# Interface mutations in a nanobody designed against a PknH-like protein

The target is a PknH-like extracellular domain-containing protein from Mycobacteroides.

Target sequence: MVVSPTYHQAVTRTVLSTVALLTAVALAGCSGTVEGQAVKPSASALGIRSINQVLPDITELAKVLGSPMKVGYPDGQPGGADILSGGFKGAEPAECVPVKLSGAQGTYQGARVKSAVVIEWETSTELKAFPRPFFSVQAAVVELGSHGDARDLYARASTLWQRCQGKTIVTHDVAVTGETFADNITQVSDAKGMLTAVDVQSAVGTSTSPNRYQRAFTAVSEYLVDVRVVNTAWRTGDSMNPDNAVAVAQLIASRISSPS

Starting nanobody sequence: EVQLVESGGGVVQPGGSLRLSCAASGYPSNMYFMYWYRQAAGIERELIASISFLGSTKYADSVKGRFTISRDNSENTMYLQMNSLRAEDTGLYYCVKVFINPWKEDDITTVWGQGTLVTVSS

The two are predicted to dock like this:
């Protein structure tokens, strides 16, 4: 038996951003005037004490998607703007990155973010070896200073997403092997207060089937709801329900409007 | 936290086959890369196969056509099918999982398995 070199295990983490501020605990009692002298109720007056309370539990989500779900990573811990994604280094055109990423910091540039939450859910494998569909669901919910701020940011996002329709975002030098990915932005629509798109993602220089990400973005009260859904099983020929991201966004929006 | 458990190593004659498995726990199955490295005595570790979260694969020239990497997202498991094994394939085989945090692009987590020994001898 050849004596092999000793076992090597390395866990490499790049620099974690400073987790500067958890503003969710300090969100009690923010009020403002929207119509003349009237004072709109704060998030705490509507029964929302922490932004993560607007997230559906896995049972509600499973009902909407028709698939058993589990919490993934990130797991829905509230924070400030710093928990939102900075995008990918080397992505071009960089201004379109918010269309492919839920919770991209660029979406909120210049806005007053009071709190945020980001979460990923995925299909649970506990009941089946080969679940179909196999979902990955990413959501970001961001609380701004007012309903007017949320409405204005929605309009800004709609303008940006429409300008990105038909563009391809190329991201170079991904992972150890230097992979290049292309995200084709298609089917951008702003209808009935719901901004949607399809991001068709492929690996450049290969013949693999693409991922098709559904995007949904909406404003409700002082909140923005930003959802990204993919069904990776459809790369084997399965079709995807085109409304999944909208359904998840609507579920979150209903929890904001009628908190338990 | 993520842990990787390799299995399937052993002693095999030249021309034989082995199938290595790498089971992962903890992190979601969606946005990651998986790798097989090998290390023979006295040399640096060699990247021999990779698979992306889109299923795209790459191989070192030394194994191309003989080895096949695959994964099963429902089991969070990666495989390496090794055919037509040669004496020079002897070594300690590591699986590696690299997660890229989709929320913070510079937050990359690399996890190595402990390795499984493959010995090809007549």
């Amino acid at each position: 038996m050849v004596v092999s070199p000793t076992y090597h295990q390395a866990v490499t983490r790049t620099v974690l951003s400073t987790v500067a501020l958890l503003t969710a605990v300090a969100l009690a009692g923010c009020s403002g005037t929207v119509e003349g002298q009237a004072v709109k109720p704060s998030a705490s007056a509507l029964g929302i004490r922490s932004i993560n309370q607007v997230l559906p539990d896995i049972t509600e989500l499973a009902k909407v998607l028709g698939s058993p779900m589990k919490v993934g990573y990130p797991d829905g811990q509230p924070g400030g703007a710093d928990i939102l994604s900075g995008g990918f280094k080397g992505a071009e055109p960089a201004e379109c990155v918010p269309v492919k990423l839920s919770g991209a910091q660029g979406t909120y540039q210049g806005a007053r973010v009071k709190s945020a939450v980001v979460i990923e859910w995925e299909t649970s494998t506990e009941l089946k070896a080969f679940p179909r569909p196999f979902f990955s669901v990413q959501a970001a919910v961001v609380e701004l200073g007012s309903h007017g701020d949320a409405r204005d940011l929605y309009a800004r996002a709609s303008t940006l997403w429409q300008r990105c329709q038909g563009k391809t975002i190329v991201t170079h030098d991904v992972a150890v092997t230097g992979e290049t990915f292309a995200d084709n932005i298609t089917q951008v629509s702003d209808a009935k207060g719901m901004l949607t798109a399809v991001d068709v993602q492929s690996a450049v220089g290969t013949s693999t089937s693409p991922n098709r990400y559904q995007r949904a973005f909406t404003a409700v009260s002082e909140y923005l709801v930003d959802v990204r859904v993919v069904n990776t099983a459809w790369r084997t020929g399965d079709s995807m329900n085109p409304d999944n991201a909208v359904a998840v966004a609507q579920l979150i929006a209903s929890r904001i409007s009628s908190p338990s | 936290e993520v842990q990787l458990v390799e299995s399937g190593g052993g002693v095999v004659q030249p021309g034989g086959s082995l199938r290595l498995s790498c089971a992962a726990s903890g992190y979601p199955s969606n946005m990651y890369f998986m790798y097989w490295y090998r290390q023979a005595a006295g040399i640096e570790r060699e990247l021999i196969a990779s698979i992306s979260f889109l299923g795209s694969t790459k191989y070192a020239d030394s194994v191309k056509g003989r080895f096949t990497i695959s994964r099963d997202n429902s089991e969070n498991t990666m495989y390496l099918q090794m055919n037509s094994l040669r004496a020079e394939d002897t070594g300690l085989y590591y699986c590696v999982k690299v997660f890229i945090n989709p929320w913070k692009e510079d937050d990359i987590t690399t996890v190595w398995g402990q390795g499984t020994l493959v010995t090809v001898s007549s």

All structures here are predictions, and the binding outcomes are computed from them rather than measured.

(1) The first candidate, K104R+D107E, is predicted to bind worse than the starting nanobody, which remains the working design. In the binder's CDR3, Lys104 grazes target Asp82, Ile83 and Ser85, and Asp107 grazes target Tyr73. Both mutations preserve charge, and the candidate cannot be placed reliably, so the contacts do not explain the loss.

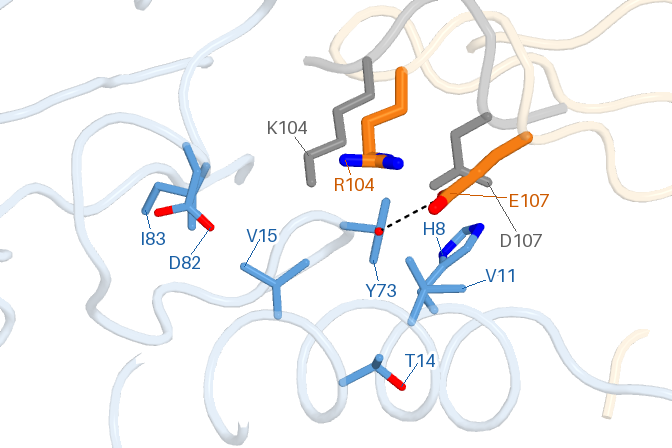
K104R+D107E, with old side chains in gray, new ones in orange, and target residues including Tyr73, Asp82 and Ile83 in blue. The close-ups each come from a single predicted structure, whose polar contacts are dashed; only those that persist from model to model count as bonds in the text.

(2) With P102T+D106T, the modelled interaction gets weaker. In CDR3, the backbone of Pro102 hydrogen-bonds to target Ser85, while Asp106 has no stable partner. No dependable binding mode emerges for the candidate. Removing proline may loosen the loop, although its effect cannot be separated from that of removing aspartate.

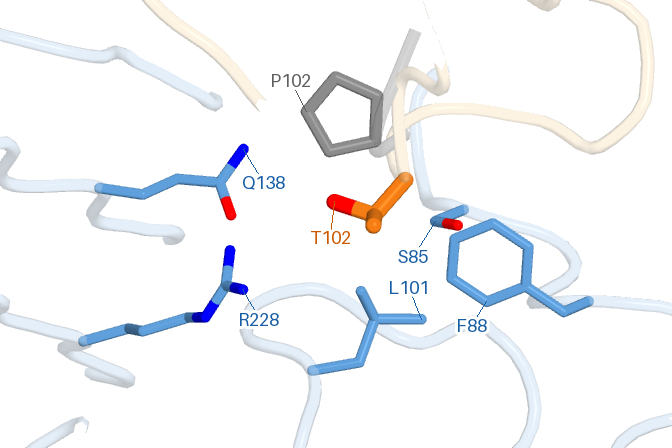
P102T, shown with target Ser85, Phe88 and Gln138.

(3) L54Y+T109D is predicted to be deleterious. Leu54 in CDR2 rests against target Phe181, Gln201, Ser202, Ala203 and Asn211, whereas Thr109 in CDR3 makes no lasting contact. Tyrosine may be too bulky for this patch of strands, but the mutant complex is too uncertain to show it.

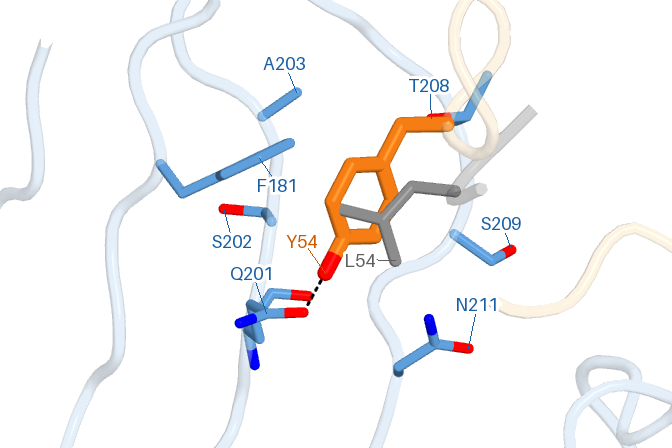
L54Y, shown with target Phe181, Gln201, Ala203 and Asn211.

(4) For S50E+P102Y, predicted affinity falls. Ser50 in CDR2 only brushes target Thr177, and Pro102 in CDR3 supplies a backbone hydrogen bond to target Ser85. Both replacements are larger and could crowd the interface, though the candidate has no well-defined orientation in which to check this.

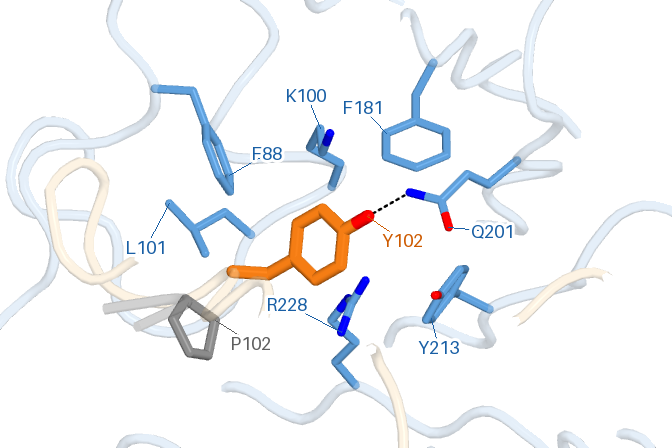
P102Y, shown with target Phe88, Leu101, Phe181 and Tyr213.

(5) The W103N+I108L candidate is predicted to bind more weakly. In CDR3, Trp103 lies against target Pro74, Ser85, Ser102, Val118, Gln138 and Ala140, with its backbone hydrogen-bonded to that same Ser85; Ile108 has no steady contact. The candidate's placement is unresolved, but a small, polar asparagine probably cannot replace the broad indole surface.

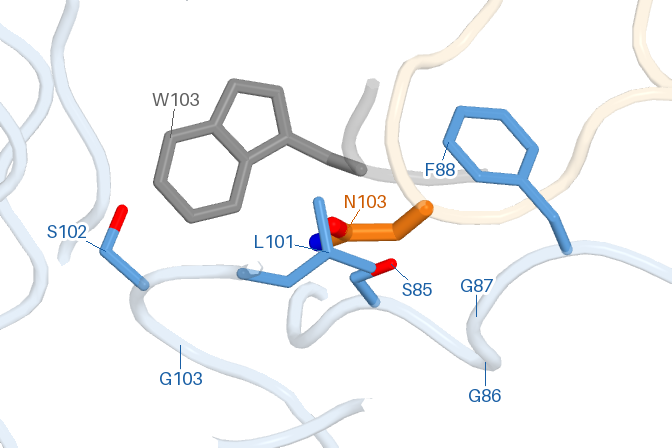
W103N laid onto the earlier design's pose, with target Ser85, Phe88 and Ser102.

(6) G55L+K58A weakens the modelled interaction. In CDR2, Gly55 skims target Thr208, while Lys58 forms a salt bridge with target Glu179 and a hydrogen bond to the backbone of target Thr177. Alanine can make neither, and leucine may strain a turn suited to glycine. Without a trustworthy mutant complex, either explanation remains possible.

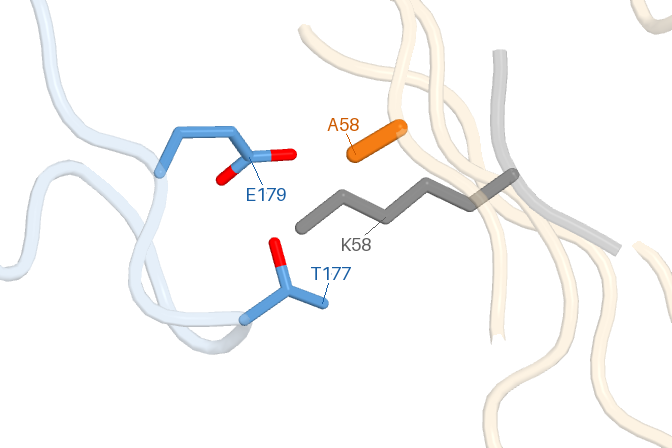
K58A, shown with target Thr177 and Glu179.

(7) S52N+D106T is predicted to bind worse. Ser52 in CDR2 sits at the edge of target Phe181, and Asp106 in CDR3 has no regular target partner. The candidate finds no convincing placement, and these sparse contacts leave the cause open.

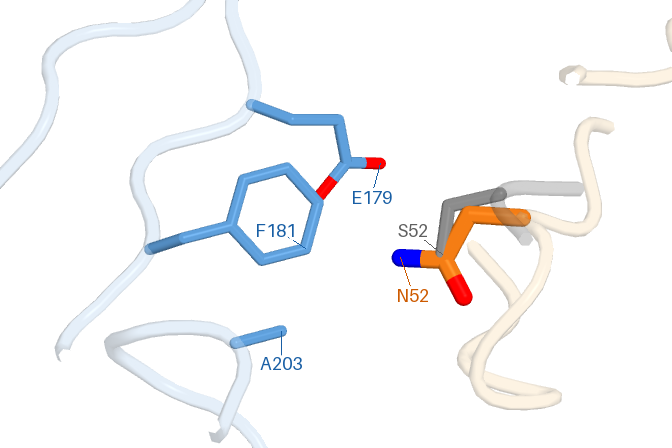
S52N, shown with target Glu179, Phe181 and Ala203.

(8) Introducing S56R+T110Y lowers predicted affinity. Ser56 in CDR2 lies against target Thr206, while Thr110 in CDR3 makes no consistent contact. Arginine might in principle pair with target Glu179, but no reliable complex supports this, and its length may instead be hard to accommodate.

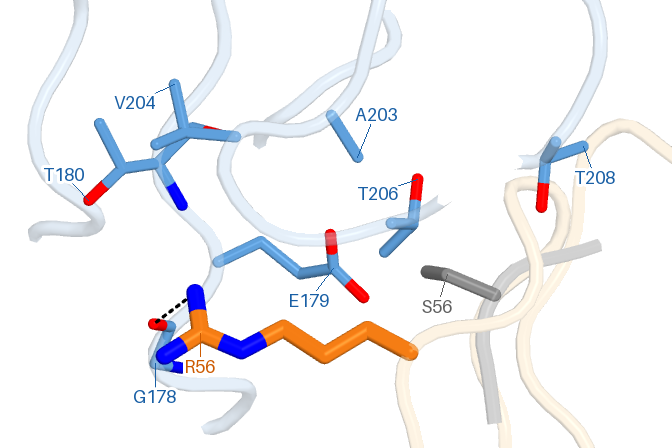
S56R, shown with target Glu179, Thr206 and Thr208.

(9) Y27W+S29P is predicted to be neutral. In CDR1, Tyr27 packs against target Tyr73, whereas Trp27 only brushes target Tyr73 and Glu122, and Pro29 loses serine's faint contact with that glutamate. As the binder shifts, its Pro28 reaches target Phe134, but its Met31 leaves target Phe88 and its Tyr35 loses a hydrogen bond to the target Val176 backbone. Gains and losses may cancel, and the starting sequence remains the working design.

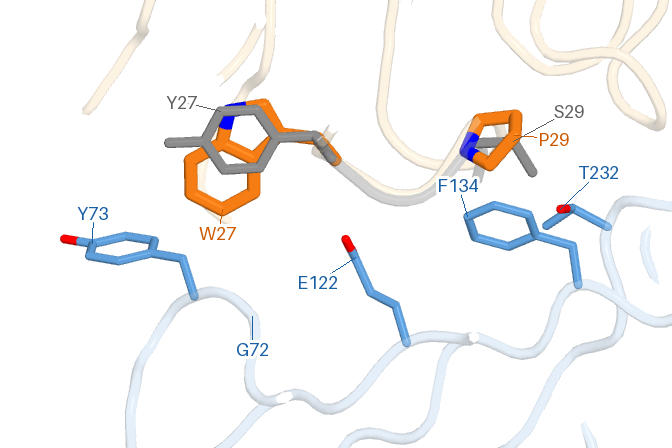
Y27W+S29P, with the old binder laid onto the new pose and target Tyr73, Glu122 and Phe134 drawn.

(10) E105L+D106S is predicted to be deleterious. Glu105 in CDR3 lies along target Gly87, Phe88 and Lys89 and hydrogen-bonds to the backbone of the latter two, which a leucine side chain cannot do. That loss is a plausible cause, though the candidate's binding mode is uncertain. Binder Asp106 lacks a steady contact, yet all three candidates replacing it fare worse, so it may also contribute.

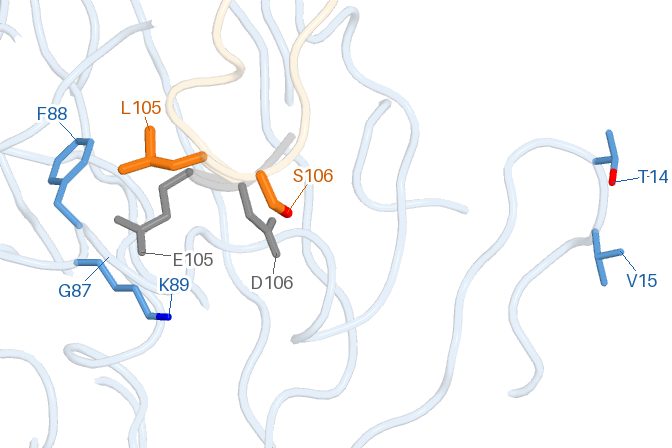
E105L+D106S, shown with target Gly87, Phe88 and Lys89.

(11) With P28M+W103F, predicted affinity rises, and this candidate becomes the working design. In CDR1, Pro28 only grazes target Tyr73, Glu120 and Glu122; Met28 packs against target Phe134 and hydrogen-bonds through its backbone to target Glu122. In CDR3, Phe103 keeps the backbone bonds to target Ser85 and much of tryptophan's packing, and now meets target Ile119 and Ala139.

The binder also shifts. Its Gly26 and Tyr27 gain hydrogen bonds to target Lys70 and Tyr73, respectively, while its Tyr35 and Pro102 lose theirs to target Val176 and Ser85, and its Ile100 leaves target Ala175. Closer engagement of CDR1, a better-fitting ring, or both could account for the gain.

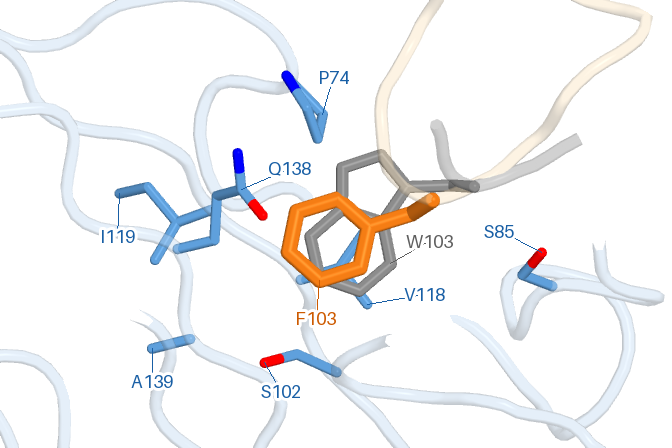
W103F, shown with target Pro74, Ser85, Val118, Ile119 and Gln138.

(12) Adding V98E+I100F strengthens the modelled interaction, and both CDR3 mutations are carried forward. Glu98 lightly touches target Ala175 and Val176, where valine has no steady contact, but Phe100 gives up isoleucine's packing against target Phe88. Elsewhere, binder Met28 and Lys58 gain packing against target Phe130 and Glu179, respectively, while binder Tyr27 and Met31 lose contacts. The mutated residues' own contacts do not explain the improvement, which may be indirect.

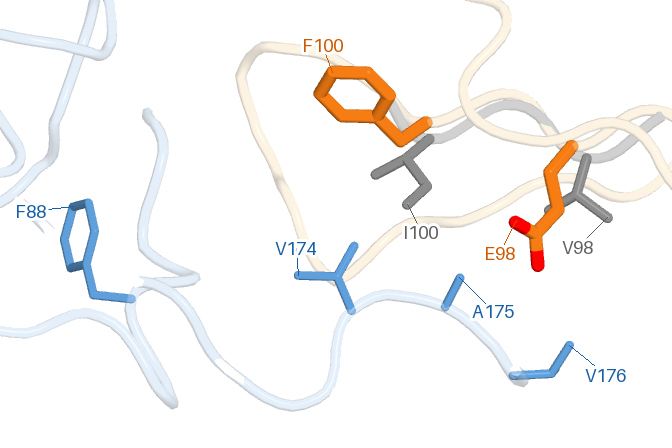
V98E+I100F, shown with target Phe88, Val174, Ala175 and Val176.

(13) M28E+F103L is predicted to bind far more weakly than the working design and is set aside. Glu28 in CDR1 loses methionine's packing against target Phe130 and Phe134 and its backbone bond to target Glu122. It sits loosely beside target Glu120 and Glu122, where like charges may repel. In the shifted complex, Leu103 in CDR3 packs only against target Pro74 and Val118 and loses the backbone-to-backbone bond with target Ser85, although another hydrogen bond to that serine survives. Both sites lose contacts, so neither mutation can be blamed alone.

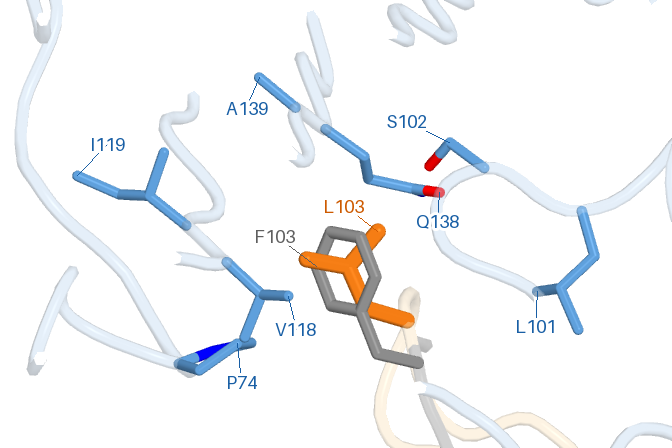
F103L, shown with target Pro74, Val118, Ile119 and Gln138.

(14) The N30S+P102A candidate is predicted to bind more tightly and becomes the working design. In CDR1, Ser30 hydrogen-bonds to target Ser136, replacing asparagine's bond to the target Tyr73 backbone. Binder Tyr27 now bonds to that backbone and to target Glu120, suggesting that the shorter serine makes room for it. Ala102 in CDR3 keeps proline's contact with target Gln138 but not with target Pro74; its share of the gain is unknown.

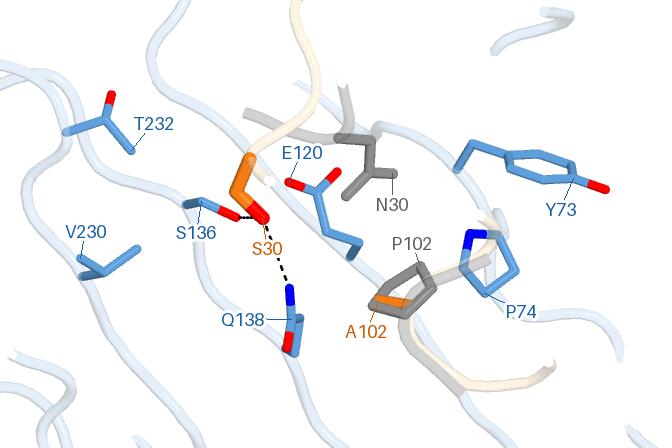
N30S+P102A, shown with target Tyr73, Glu120, Ser136 and Gln138.

(15) With Y27K+A102L, predicted affinity falls, leaving the working design unchanged. Tyr27 in CDR1 packs against target Gly72, Tyr73, Glu120 and Glu122; Lys27 trades this packing and tyrosine's hydrogen bonds for a salt bridge with target Asp75. Leu102 in CDR3 contacts target Glu120 as well as Gln138. Binder Ser30 and Phe99 gain contacts, but binder Met28 and Ser29 lose their backbone bonds to target Glu122, and the methionine leaves target Phe134. The new interactions apparently do not compensate for the disruption of CDR1.

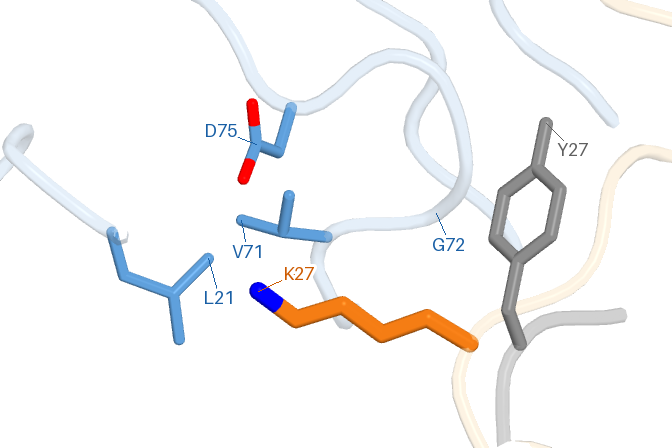
Y27K, with the old binder laid onto the new pose and target Val71, Gly72 and Asp75 drawn.

The best design overall is candidate 14, which carries P28M+N30S+V98E+I100F+P102A+W103F. It is predicted to bind far better than the starting nanobody, and its interface is modelled with moderate confidence.

Final sequence: EVQLVESGGGVVQPGGSLRLSCAASGYMSSMYFMYWYRQAAGIERELIASISFLGSTKYADSVKGRFTISRDNSENTMYLQMNSLRAEDTGLYYCVKEFFNAFKEDDITTVWGQGTLVTVSS

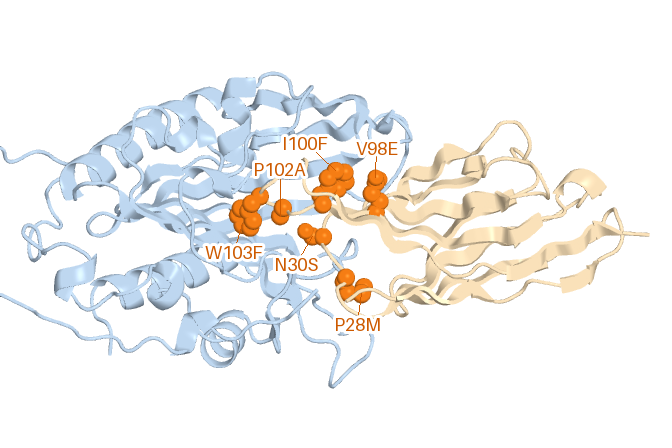
The whole final complex, with the target pale blue, the binder pale orange and side chains that differ from the start as orange spheres.

Because every candidate changes two residues, preferences at single positions remain inferences. In CDR3, the predictions favor an aromatic ring at position 103, with phenylalanine lying against target Pro74, Val118 and Ile119 and its backbone bonded to target Ser85. They also favor a small residue at 102 and a hydrogen-bond acceptor at 105, by target Gly87 and Phe88. In CDR1, they favor tyrosine at 27, a flexible hydrophobic side chain at 28 against target Phe130 and Phe134, and a short polar residue at 30. Binder Phe33 and Phe53, both untested, join Leu54 around target Phe181, while binder Ser56 and Lys58 engage target Glu179. The changes to avoid, on this computed evidence, are non-aromatic residues at binder position 103, charges at 27 or 28, larger side chains at 102 or in CDR2, and loss of the polar contacts at 58 and 105.